The target was the first OB fold domain-containing protein of the replication protein A 70 kDa DNA-binding subunit B/D type, from Brassica.

Target sequence: MAISRVFFSDLKTGKCSSVVEARLLRYWEARNVKRGWELMWVDMLLVDVNATMMQATISAHRVPRYQERLTAGAMYSMADFDVARCAQNFRLCDSSLMIRFNESTSFDEIDDRSLRCLRKHSGSVTSRS

Starting antibody Fv, with the heavy and light chains each numbered sequentially: VH: EVKLQESGPSLVKPSQTLSLTCSVTGDSITRGYWSWIRQFPGNRLEYMGFVFYGGYTIYNPSLKSRISITRDTSKNQYYLDLNSVTTEDTAVYYCANEKLEYWGQGTTVTVSS VL: DIELTQSPATLSVTPGNSVSISCRASQSVTLGSGMPMLFWYQQKSHESPRLLIKYAMMLESGIPSRFSGSGSGTDFTLSINSVETEDLAVYFCQQGLGILYTFGGGTKLEIK

This is the structural model for those sequences.
């Protein structure tokens, strides 16, 4: 089976079975302050090889599958996720879309050298934020 | 427990490169984000950028291509280089951890002819 | 870029009285969970900033209970109940939602 690789700019709402390669820039634990700081989900900010940023979420019940593998700055291969529109008040970047992990989502760390992915020494050129 | 300490010259001439070192103890710089922040006369704070996993960096666009943050994991140190300084770069420079819980003591850098 | 506007720029207070410091964000600094990514710092003369309050309302360990924080969305408040002389400092808010953090302009608290 041929693996289809795409960029964040190629994403459309709905299910995406194609592979995206991206660097995890930052993640946050979203917790409910009114319920003893109960974990609700994890928010993530990702950047692909074209320096396009995309936000993603992992619901609390799925977090244990990924928690030990979330390393800020690491590169990942991800596939089989949902893409939805992101409400303006929740946007973490310029994209109007966001990724939601589902039960089938793969998110596996990959070696920077094997991918020839963007290795940033300066974020000013590629982050353009 | 986690301690950060800045070191470097206190006086730099215009057009030169400002170079600072942050020495970290009590945590490994291979994990998390390691920041540089500066404070101008008059108290304004500016987050300059950070380095994290794999040496990846994100910089404040206001510094354009003048800034470079690097690290030496064997020494548990990370560095700030700011090129082509002017008197407007005169500030106290701090290093800090990811959540800005631990800050260095700060080092004053004056840019003057 | 998320701008933070603090007011007032300077406060002068008699020990024992209470004060409030305002921080307004140019856009919401709240995660989808409702968790505000807003932090407060105290900086005494010749010292580095010291974290006081996390997530708008969570008091950092070792900080006196006379300090408290409130607010949501774009409007936040740091309160000091019964100010003490050691509270002489500059106070900053900081947002932690953006990839690059930003700070308020600071509020100088003076003790009469």
């Amino acid at each position: 089976m041929a693996i289809s690789r795409v960029f964040f700019s190629d994403l459309k709402t709905g299910k995406c079975s194609s592979v995206v390669e991206a660097r995890l820039l930052r993640y946050w634990e979203a917790r409910n302050v009114k319920r003893g700081w109960e974990l609700m989900w994890v928010d993530m900010l990702l950047v692909d090889v074209n320096a396009t940023m995309m936000q993603a979420t992992i619901s609390a019940h799925r977090v244990p599958r990924y928690q030990e593998r979330l390393t800020a700055g690491a590169m990942y291969s991800m596939a089989d996720f949902d893409v939805a529109r992101c409400a303006q008040n929740f946007r973490l970047c310029d994209s109007s879309l966001m990724i939601r992990f589902n039960e089938s989502t793969s998110f596996d760390e990959i070696d920077d050298r094997s991918l020839r992915c963007l290795r940033k020494h300066s974020g000013s050129v590629t982050s353009r934020s | 427990e986690v301690k950060l300490q800045e070191s470097g010259p206190s006086l730099v001439k215009p057009s030169q490169t400002l170079s600072l070192t942050c020495s970290v103890t009590g945590d490994s710089i291979t994990r998390g984000y390691w920041s540089w922040i500066r404070q101008f006369p008059g108290n304004r704070l500016e987050y300059m950028g950070f380095v994290f996993y794999g040496g990846y960096t994100i910089y404040n666009p206001s510094l354009k291509s003048r800034i470079s943050i690097t690290r030496d994991t064997s020494k548990n140190q990370y560095y700030l280089d700011l090129n082509s300084v002017t008197t407007e770069d005169t500030a106290v420079y701090y290093c800090a951890n990811e959540k800005l819980e631990y800050w260095g003591q700060g080092t004053t850098v004056t840019v003057s002819s | 870029d998320i701008e933070l506007t603090q007011s007032p720029a300077t406060l002068s207070v008699t020990p024992g009285n209470s004060v409030s410091i305002s921080c307004r964000a140019s856009q919401s600094v709240t995660l989808g969970s409702g968790m505000p990514m807003l932090f407060w710092y105290q900086q005494k003369s010749h010292e580095s900033p010291r974290l006081l309050i996390k997530y708008a309302m969570m008091l950092e360990s070792g900080i006196p209970s006379r300090f408290s924080g409130s607010g949501s969305g774009t409007d936040f408040t740091l309160s000091i109940n019964s100010v003490e002389t050691e509270d002489l400092a500059v106070y900053f808010c900081q947002q932690g939602l953006g990839i690059l953090y930003t700070f308020g302009g600071g509020t100088k608290l003076e003790i009469k």

All structures were computed rather than measured, as was every judgment of whether a change strengthened, weakened or preserved binding.

With light Leu97→Val, the starting antibody was predicted to bind the target much less strongly. Leu97, in CDR-L3, had only grazed target Arg26, Trp28 and Leu92, and the variant gave no reliable pose. Such slight contacts did not explain so large a loss, though the shorter side chain may have supported the loop less well. The starting design remained the template.

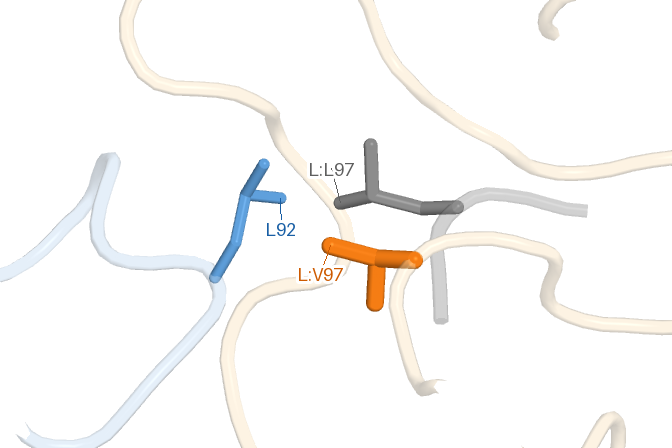
Light Leu97→Val beside target Leu92, with the old side chain in gray, the new one in orange and target residues in blue. Throughout, dashed lines are the polar contacts of just the one model drawn; a bond that most other predictions lack is treated as absent in the text.

In the variant combining heavy Tyr53→Trp and Tyr56→Val, the predicted hold on the target was weaker. Both positions lay in CDR-H2. Tyr53 had rested against target Thr71, Gly73 and Ala74 and hydrogen-bonded to Glu109, while Tyr56 had packed against target Arg23. The variant could not be placed with confidence. Tryptophan lacks the hydroxyl and valine has much less reach than tyrosine, so either could have been responsible, and neither was kept.

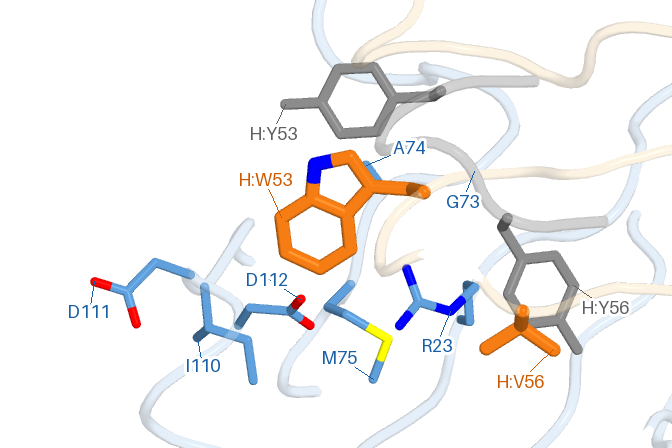
Heavy Tyr53→Trp and Tyr56→Val near target Arg23, Gly73 and Ala74.

After light Ser33→Arg, the modelled interface was plausibly less stable. This CDR-L1 serine had sat against target Ala30 and Trp41, and no dependable pose emerged for the arginine. A long, charged side chain may have been hard to accommodate where a small one had fitted closely. The template kept its serine.

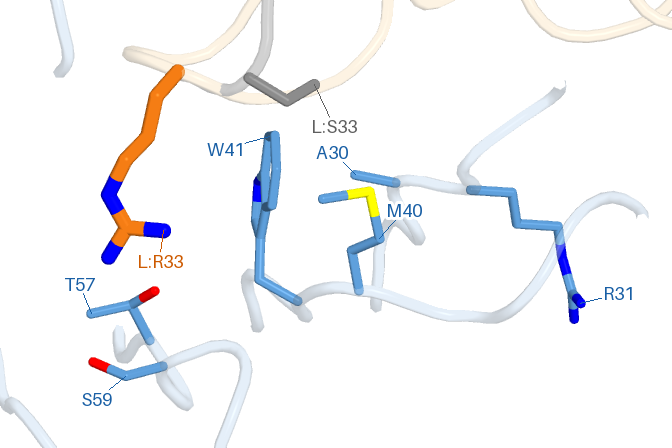
Light Ser33→Arg among target Ala30, Arg31, Met40 and Trp41.

Modeling suggested that, upon light Ile99→Leu, the binder gained affinity for the target. Ile99, in CDR-L3, had packed against target Leu25 and Arg26 and used its backbone to hydrogen-bond to Arg26. Leucine kept that bond but showed no steady packing in this model, so the contacts did not account for the gain. Moving the branch one carbon away from the main chain may have let the loop settle more comfortably. This variant became the template.

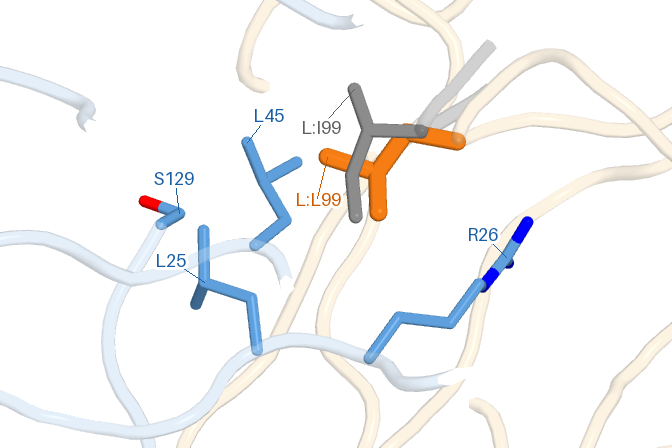
Light Ile99→Leu near target Leu25, Arg26 and Leu45.

For heavy Gly55→Ile together with Tyr59→Gly, the predicted binding outlook was strongly negative. In CDR-H2, Gly55 had just brushed target Val125 and Tyr59 had made no consistent target contact. The variant yielded no trustworthy pose. The damage may have been internal to the antibody, since isoleucine restricts a backbone that glycine leaves free, and removing a tyrosine ring can deprive a loop of support. Both replacements were dropped.

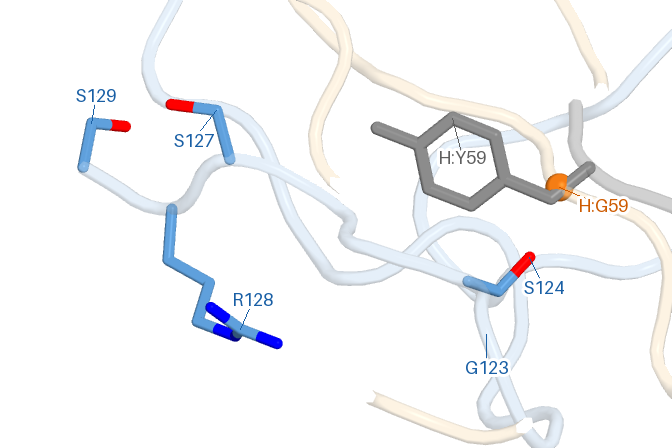
Heavy Tyr59→Gly, with target Ser124, Ser127, Arg128 and Ser129.

With light Leu99→Ser introduced, the computed affinity fell sharply. Leu99 had hydrogen-bonded to target Arg26 through its backbone, which serine could in principle also do, yet the variant had no convincing pose. Because this replacement came alone, it showed that the side chain mattered. Nonpolar bulk was probably needed to seat this part of CDR-L3, and the template retained leucine.

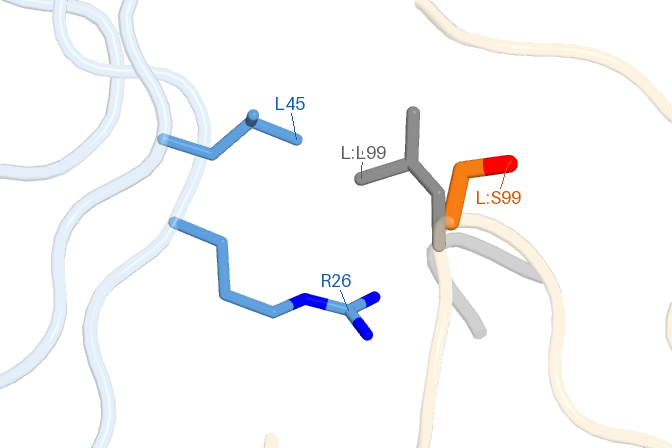
Light Leu99→Ser, laid onto the pose of the earlier design, beside target Arg26 and Leu45.

When light Met57→Phe was paired with light Gly98→Leu, the antibody was expected to bind less strongly. In CDR-L2, Met57 had packed against target Trp37, and phenylalanine reached both Trp37 and Val33. In CDR-L3, Leu98 preserved the glycine's backbone hydrogen bond to target Arg26.

The pose shifted, however. Heavy Gly32 gained a backbone-to-backbone bond with target Ala72, and light Leu31 and Leu97 met target Leu92. In exchange, heavy Tyr33 lost its bond to the target Leu25 backbone, heavy Tyr53 lost its bond to target Glu109, and light Ser33 left target Ala30. The added bulk apparently bought local packing at the expense of the overall fit, and the template stayed as it was.

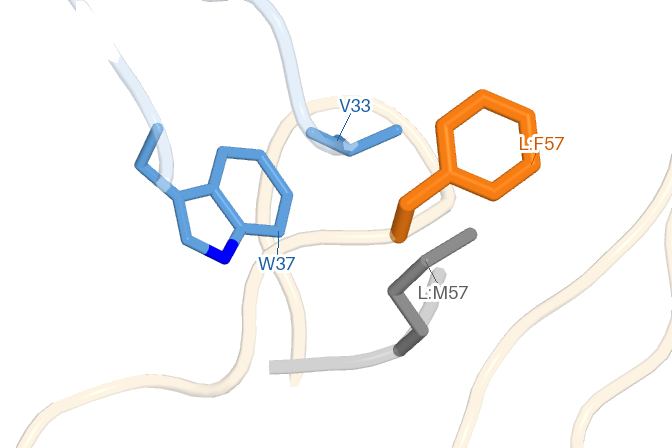
Light Met57→Phe beside target Val33 and Trp37.

In the variant carrying heavy Phe52→Tyr and light Met35→Gln, the modelled hold on the target was stronger. Phe52, in CDR-H2, had lain against target Leu25, Ala72 and Gly73. Tyrosine kept all of that packing and added a hydrogen bond to the Leu25 backbone. Met35, in CDR-L1, had packed against target Ala30, Arg31 and Trp37. Glutamine stayed on Trp37 and hydrogen-bonded to the Arg31 backbone, as light Ser33 now did too.

Heavy Tyr33 gave up its own bond to target Leu25, and heavy Tyr53 lost target Ala74 and Glu109. Each replacement had offered a polar group to the target's main chain with little change in size, which plausibly outweighed those losses. Their shares could not be separated, and both entered the template.

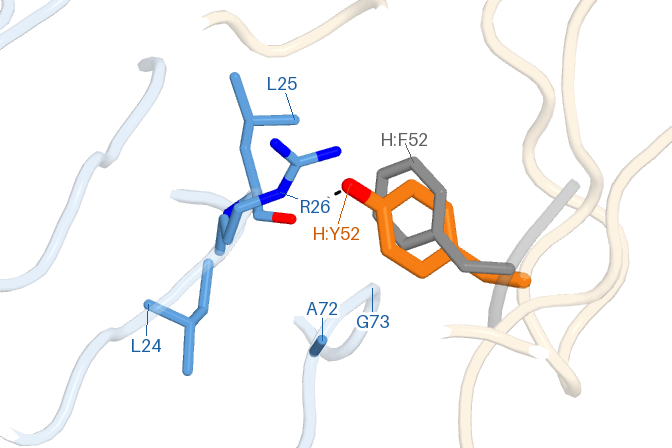
Heavy Phe52→Tyr with target Leu25, Ala72 and Gly73.

The predicted interface after light Leu31→Pro and light Tyr55→Arg was far less stable. Leu31, in CDR-L1, had covered target Trp28 and Ala30, and Tyr55, in CDR-L2, had packed against target Trp37. The variant's placement was uncertain. Proline could have distorted its loop, while arginine exchanged an aromatic ring for a flexible cation near an already basic stretch of the target. Neither was carried forward.

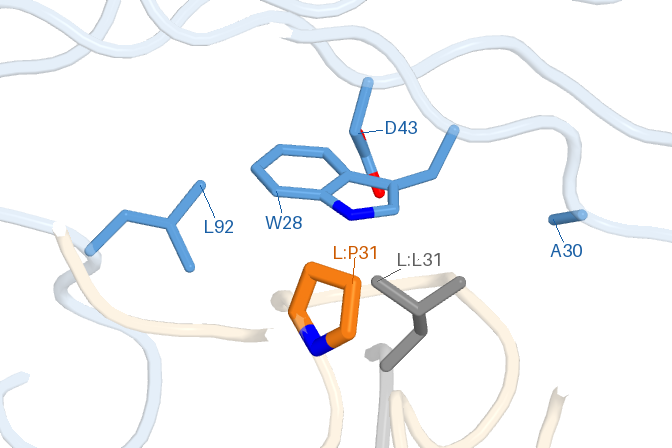
Light Leu31→Pro near target Trp28, Ala30 and Leu92.

Modeling indicated that, upon light Leu97→Asn and Leu99→Phe, the binder lost much of its affinity. Leu97 still lay only lightly against target Arg26, Trp28 and Leu92. In this template Leu99 packed against target Leu25 and Arg26, besides making its backbone bond to Arg26. No reliable pose was found. Asparagine may have been too polar for the first site, or phenylalanine too broad and rigid for the second. The template kept both leucines.

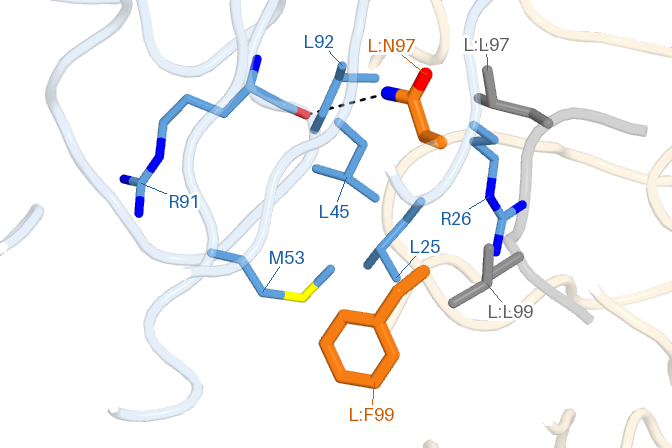
Light Leu99→Phe and Leu97→Asn, with target Leu25, Arg26, Leu45 and Leu92.

For heavy Tyr56→Met with light Leu97→Lys, the computed outlook for binding was very unfavorable. The replacements removed the ring that had lain against target Arg23 and put a positive charge where leucine had skirted target Arg26, Trp28 and Leu92. The complex could not be modelled confidently. Lysine near Arg26 was a plausible liability, but the missing ring could also have contributed, and both were set aside.

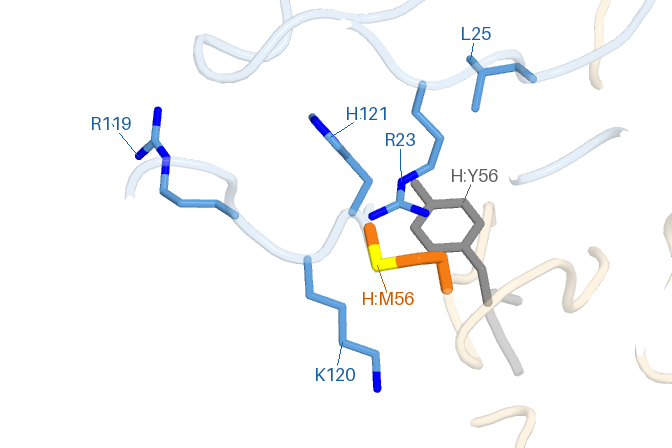
Heavy Tyr56→Met near target Arg23 and Leu25.

With heavy Tyr56→Phe and light Leu99→Ile introduced, the predicted affinity fell. Phenylalanine preserved the packing against target Arg23 and also reached target Leu118. Isoleucine kept both the backbone bond and the packing with target Arg26 but lost target Leu25. The result agreed with the earlier preference for leucine at light position 99, although a cost from removing the tyrosine hydroxyl could not be excluded. The template was unchanged.

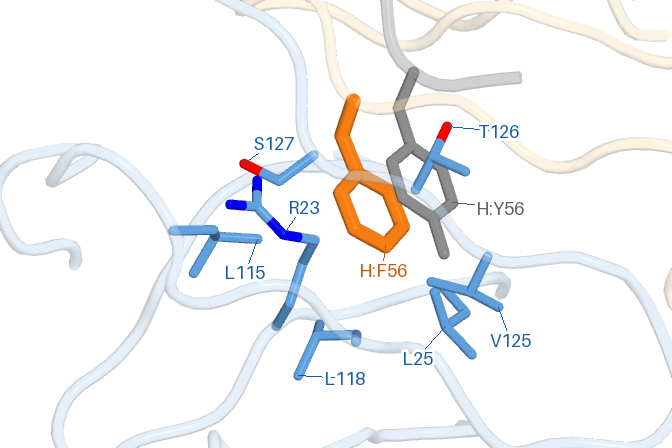
Heavy Tyr56→Phe with target Arg23, Leu118 and Val125.

Edited by heavy Tyr52→His and light Leu99→Ile, the binder was predicted to attach much less strongly. Tyr52 had bonded to the target Leu25 backbone and packed against Leu25, Ala72 and Gly73, while Leu99 had engaged target Leu25 and Arg26. The variant had no credible pose. Since isoleucine had allowed one in other designs, suspicion fell mainly on histidine, which may have been too short and polar to do both of tyrosine's jobs. Neither replacement was retained.

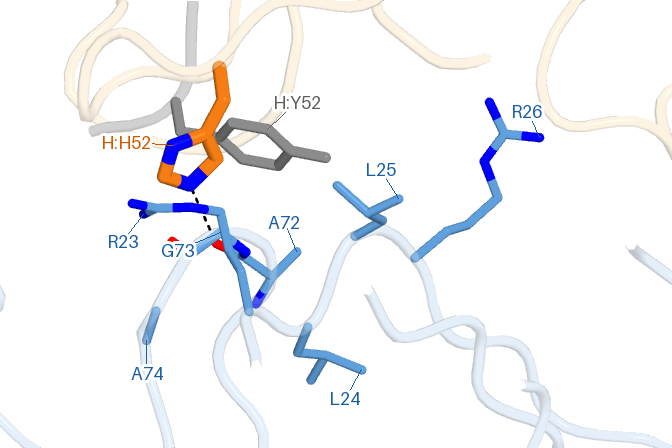
Heavy Tyr52→His among target Leu25, Ala72 and Gly73.

In the heavy Tyr52→Phe and Tyr53→Ser variant, the computed grip on the target was far weaker. Phe52 still packed against target Leu25, Ala72 and Gly73 and added Arg23, but could not hydrogen-bond to the Leu25 backbone. Ser53 touched target Gly73, whereas the tyrosine had rested on Thr71. Heavy Tyr33 gained packing and light Gly96 a backbone bond, both with target Arg26, while light Ser33 lost its bond to the target Arg31 backbone. Those gains apparently could not offset the lost hydrogen bonds and the smaller side chain at heavy position 53. Both tyrosines stayed in the template.

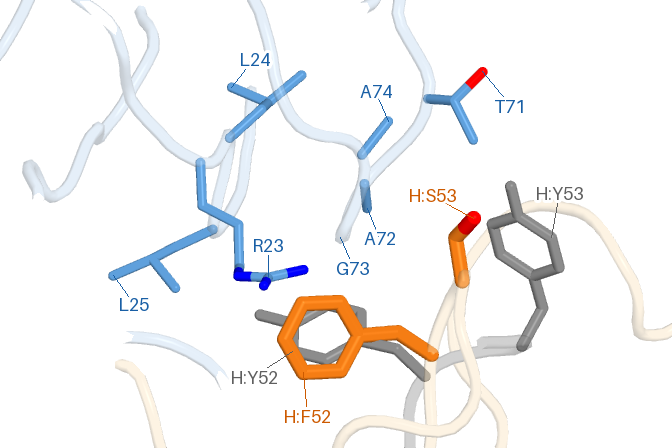
Heavy Tyr52→Phe and Tyr53→Ser with target Arg23, Leu25, Thr71 and Gly73.

After heavy Tyr53→Arg and light Gly96→Met, the modelled interface was plausibly more stable. Arginine maintained the tyrosine's packing against target Thr71 and formed a salt bridge with Glu109, a good match for a side chain with an aliphatic stem and a charged tip. In CDR-L3, Gly96 had been only marginally in touch with target Arg26 and Trp28, whereas Met96 hydrogen-bonded to Trp28 through its backbone. Light Ser33 also picked up target Met40. The salt bridge was an attractive explanation, but it was not tested alone, and both replacements joined the template.

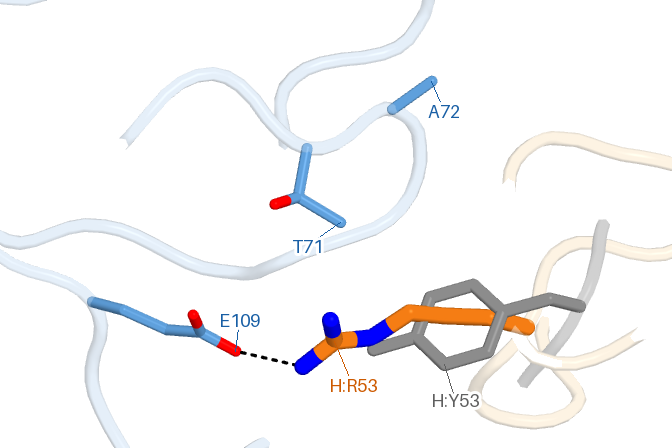
Heavy Tyr53→Arg with target Thr71, Ala72 and Glu109.

Modeling suggested that heavy Tyr56→Leu with light Met57→Phe cost the binder a great deal of affinity. Leu56 still packed against target Arg23, but Phe57 made no steady contact, abandoning the methionine's place on target Trp37. The pose moved, and light Ser33 and Gln35 both lost their packing against target Arg31. This second shift with phenylalanine at light position 57 hinted that flexible methionine suited the site better, although each shift had involved another replacement too. The template was left alone.

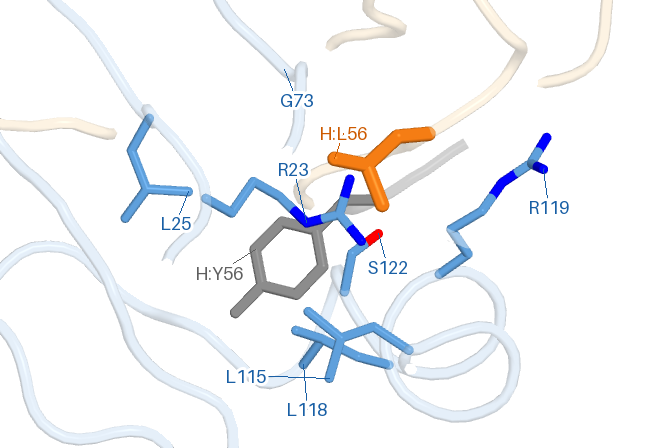
Heavy Tyr56→Leu near target Arg23, Leu25 and Leu118.

For light Gly34→Arg with light Leu97→Ile, the predicted binding outlook was positive. Gly34, in CDR-L1, had scarcely met target Arg31 and Val33. Arginine packed against target Ala30, Trp41 and Leu92, formed a salt bridge with Asp43 and hydrogen-bonded to the Phe90 backbone. Ile97 remained peripheral, trading faint contacts with target Trp28 and Leu92 for an equally faint one with Arg26.

The pose shifted. Light Gly32 made a backbone-to-backbone bond with target Asn89, light Gln35 bonded to the target Glu29 backbone, and heavy Tyr56 reached target Val125. Light Leu31 left target Trp28 and Ala30, and light Ser33 also left Ala30. The contacts pointed to arginine as the likelier source of the gain, though isoleucine's part was not isolated. Unlike the serine next door, this position apparently gave an arginine both room and an acidic partner. Both replacements were kept.

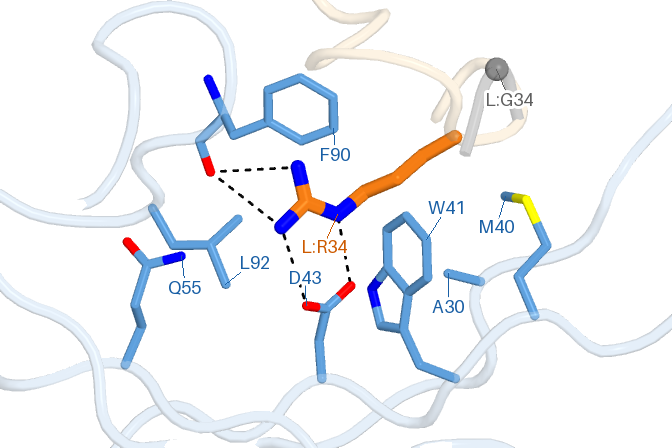
Light Gly34→Arg among target Ala30, Trp41, Asp43, Phe90 and Leu92.

That variant was the best design of the run, with a confidently modelled interface and predicted binding far better than that of the starting antibody. It carried heavy Tyr52 and Arg53, and light Arg34, Gln35, Met96, Ile97 and Leu99.

Final sequence: VH: EVKLQESGPSLVKPSQTLSLTCSVTGDSITRGYWSWIRQFPGNRLEYMGFVYRGGYTIYNPSLKSRISITRDTSKNQYYLDLNSVTTEDTAVYYCANEKLEYWGQGTTVTVSS VL: DIELTQSPATLSVTPGNSVSISCRASQSVTLGSRQPMLFWYQQKSHESPRLLIKYAMMLESGIPSRFSGSGSGTDFTLSINSVETEDLAVYFCQQMIGLLYTFGGGTKLEIK

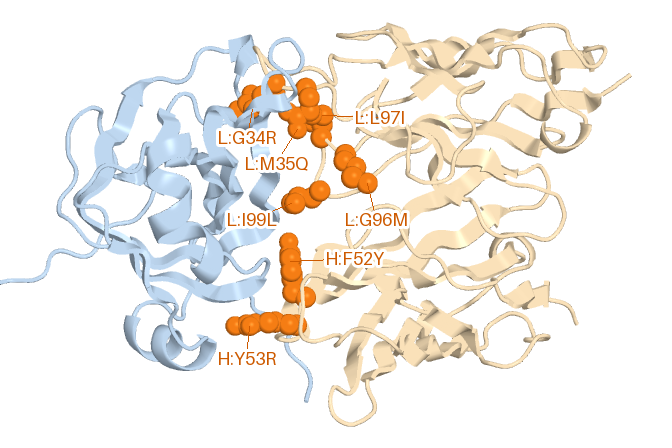
The whole final complex, with the target in pale blue, the binder in pale orange and the side chains that differ from the start as orange spheres.

The predictions favored a binder that combined close packing with well-placed polar groups. On the heavy chain, that meant tyrosine at 52 to cover target Leu25, Ala72 and Gly73 and bond to the Leu25 backbone, with Tyr33 also resting on Ala72. It also meant arginine at 53 to reach target Glu109, and tyrosine at 56 against target Arg23 and Val125.

On the light chain, they favored a small residue at 33, arginine at 34 to pair with target Asp43, and glutamine at 35 to bond to the backbone of target Glu29 and Arg31. Tyr55, Met57 and Met58 supplied aromatic and flexible nonpolar surfaces around target Trp37. In CDR-L3, Gly98, Leu99 and Tyr101 held target Arg26, and leucine was the preferred residue at 99, where it also met target Leu25 and Leu45. Position 97 accommodated leucine or isoleucine despite having little contact with the target.

The clearest things to avoid, each predicted to weaken binding on its own, were arginine at light 33, valine at light 97 and serine at light 99. Paired replacements argued more tentatively against giving up the tyrosines at heavy 52 and 56, making light 97 polar, placing phenylalanine at light 57 or 99, and introducing or removing glycine or proline where the loop might depend on it without a compensating contact. Extra packing alone was no assurance of a better prediction, and the three improved double variants all brought new hydrogen bonds to the target, salt bridges with its acidic residues, or both.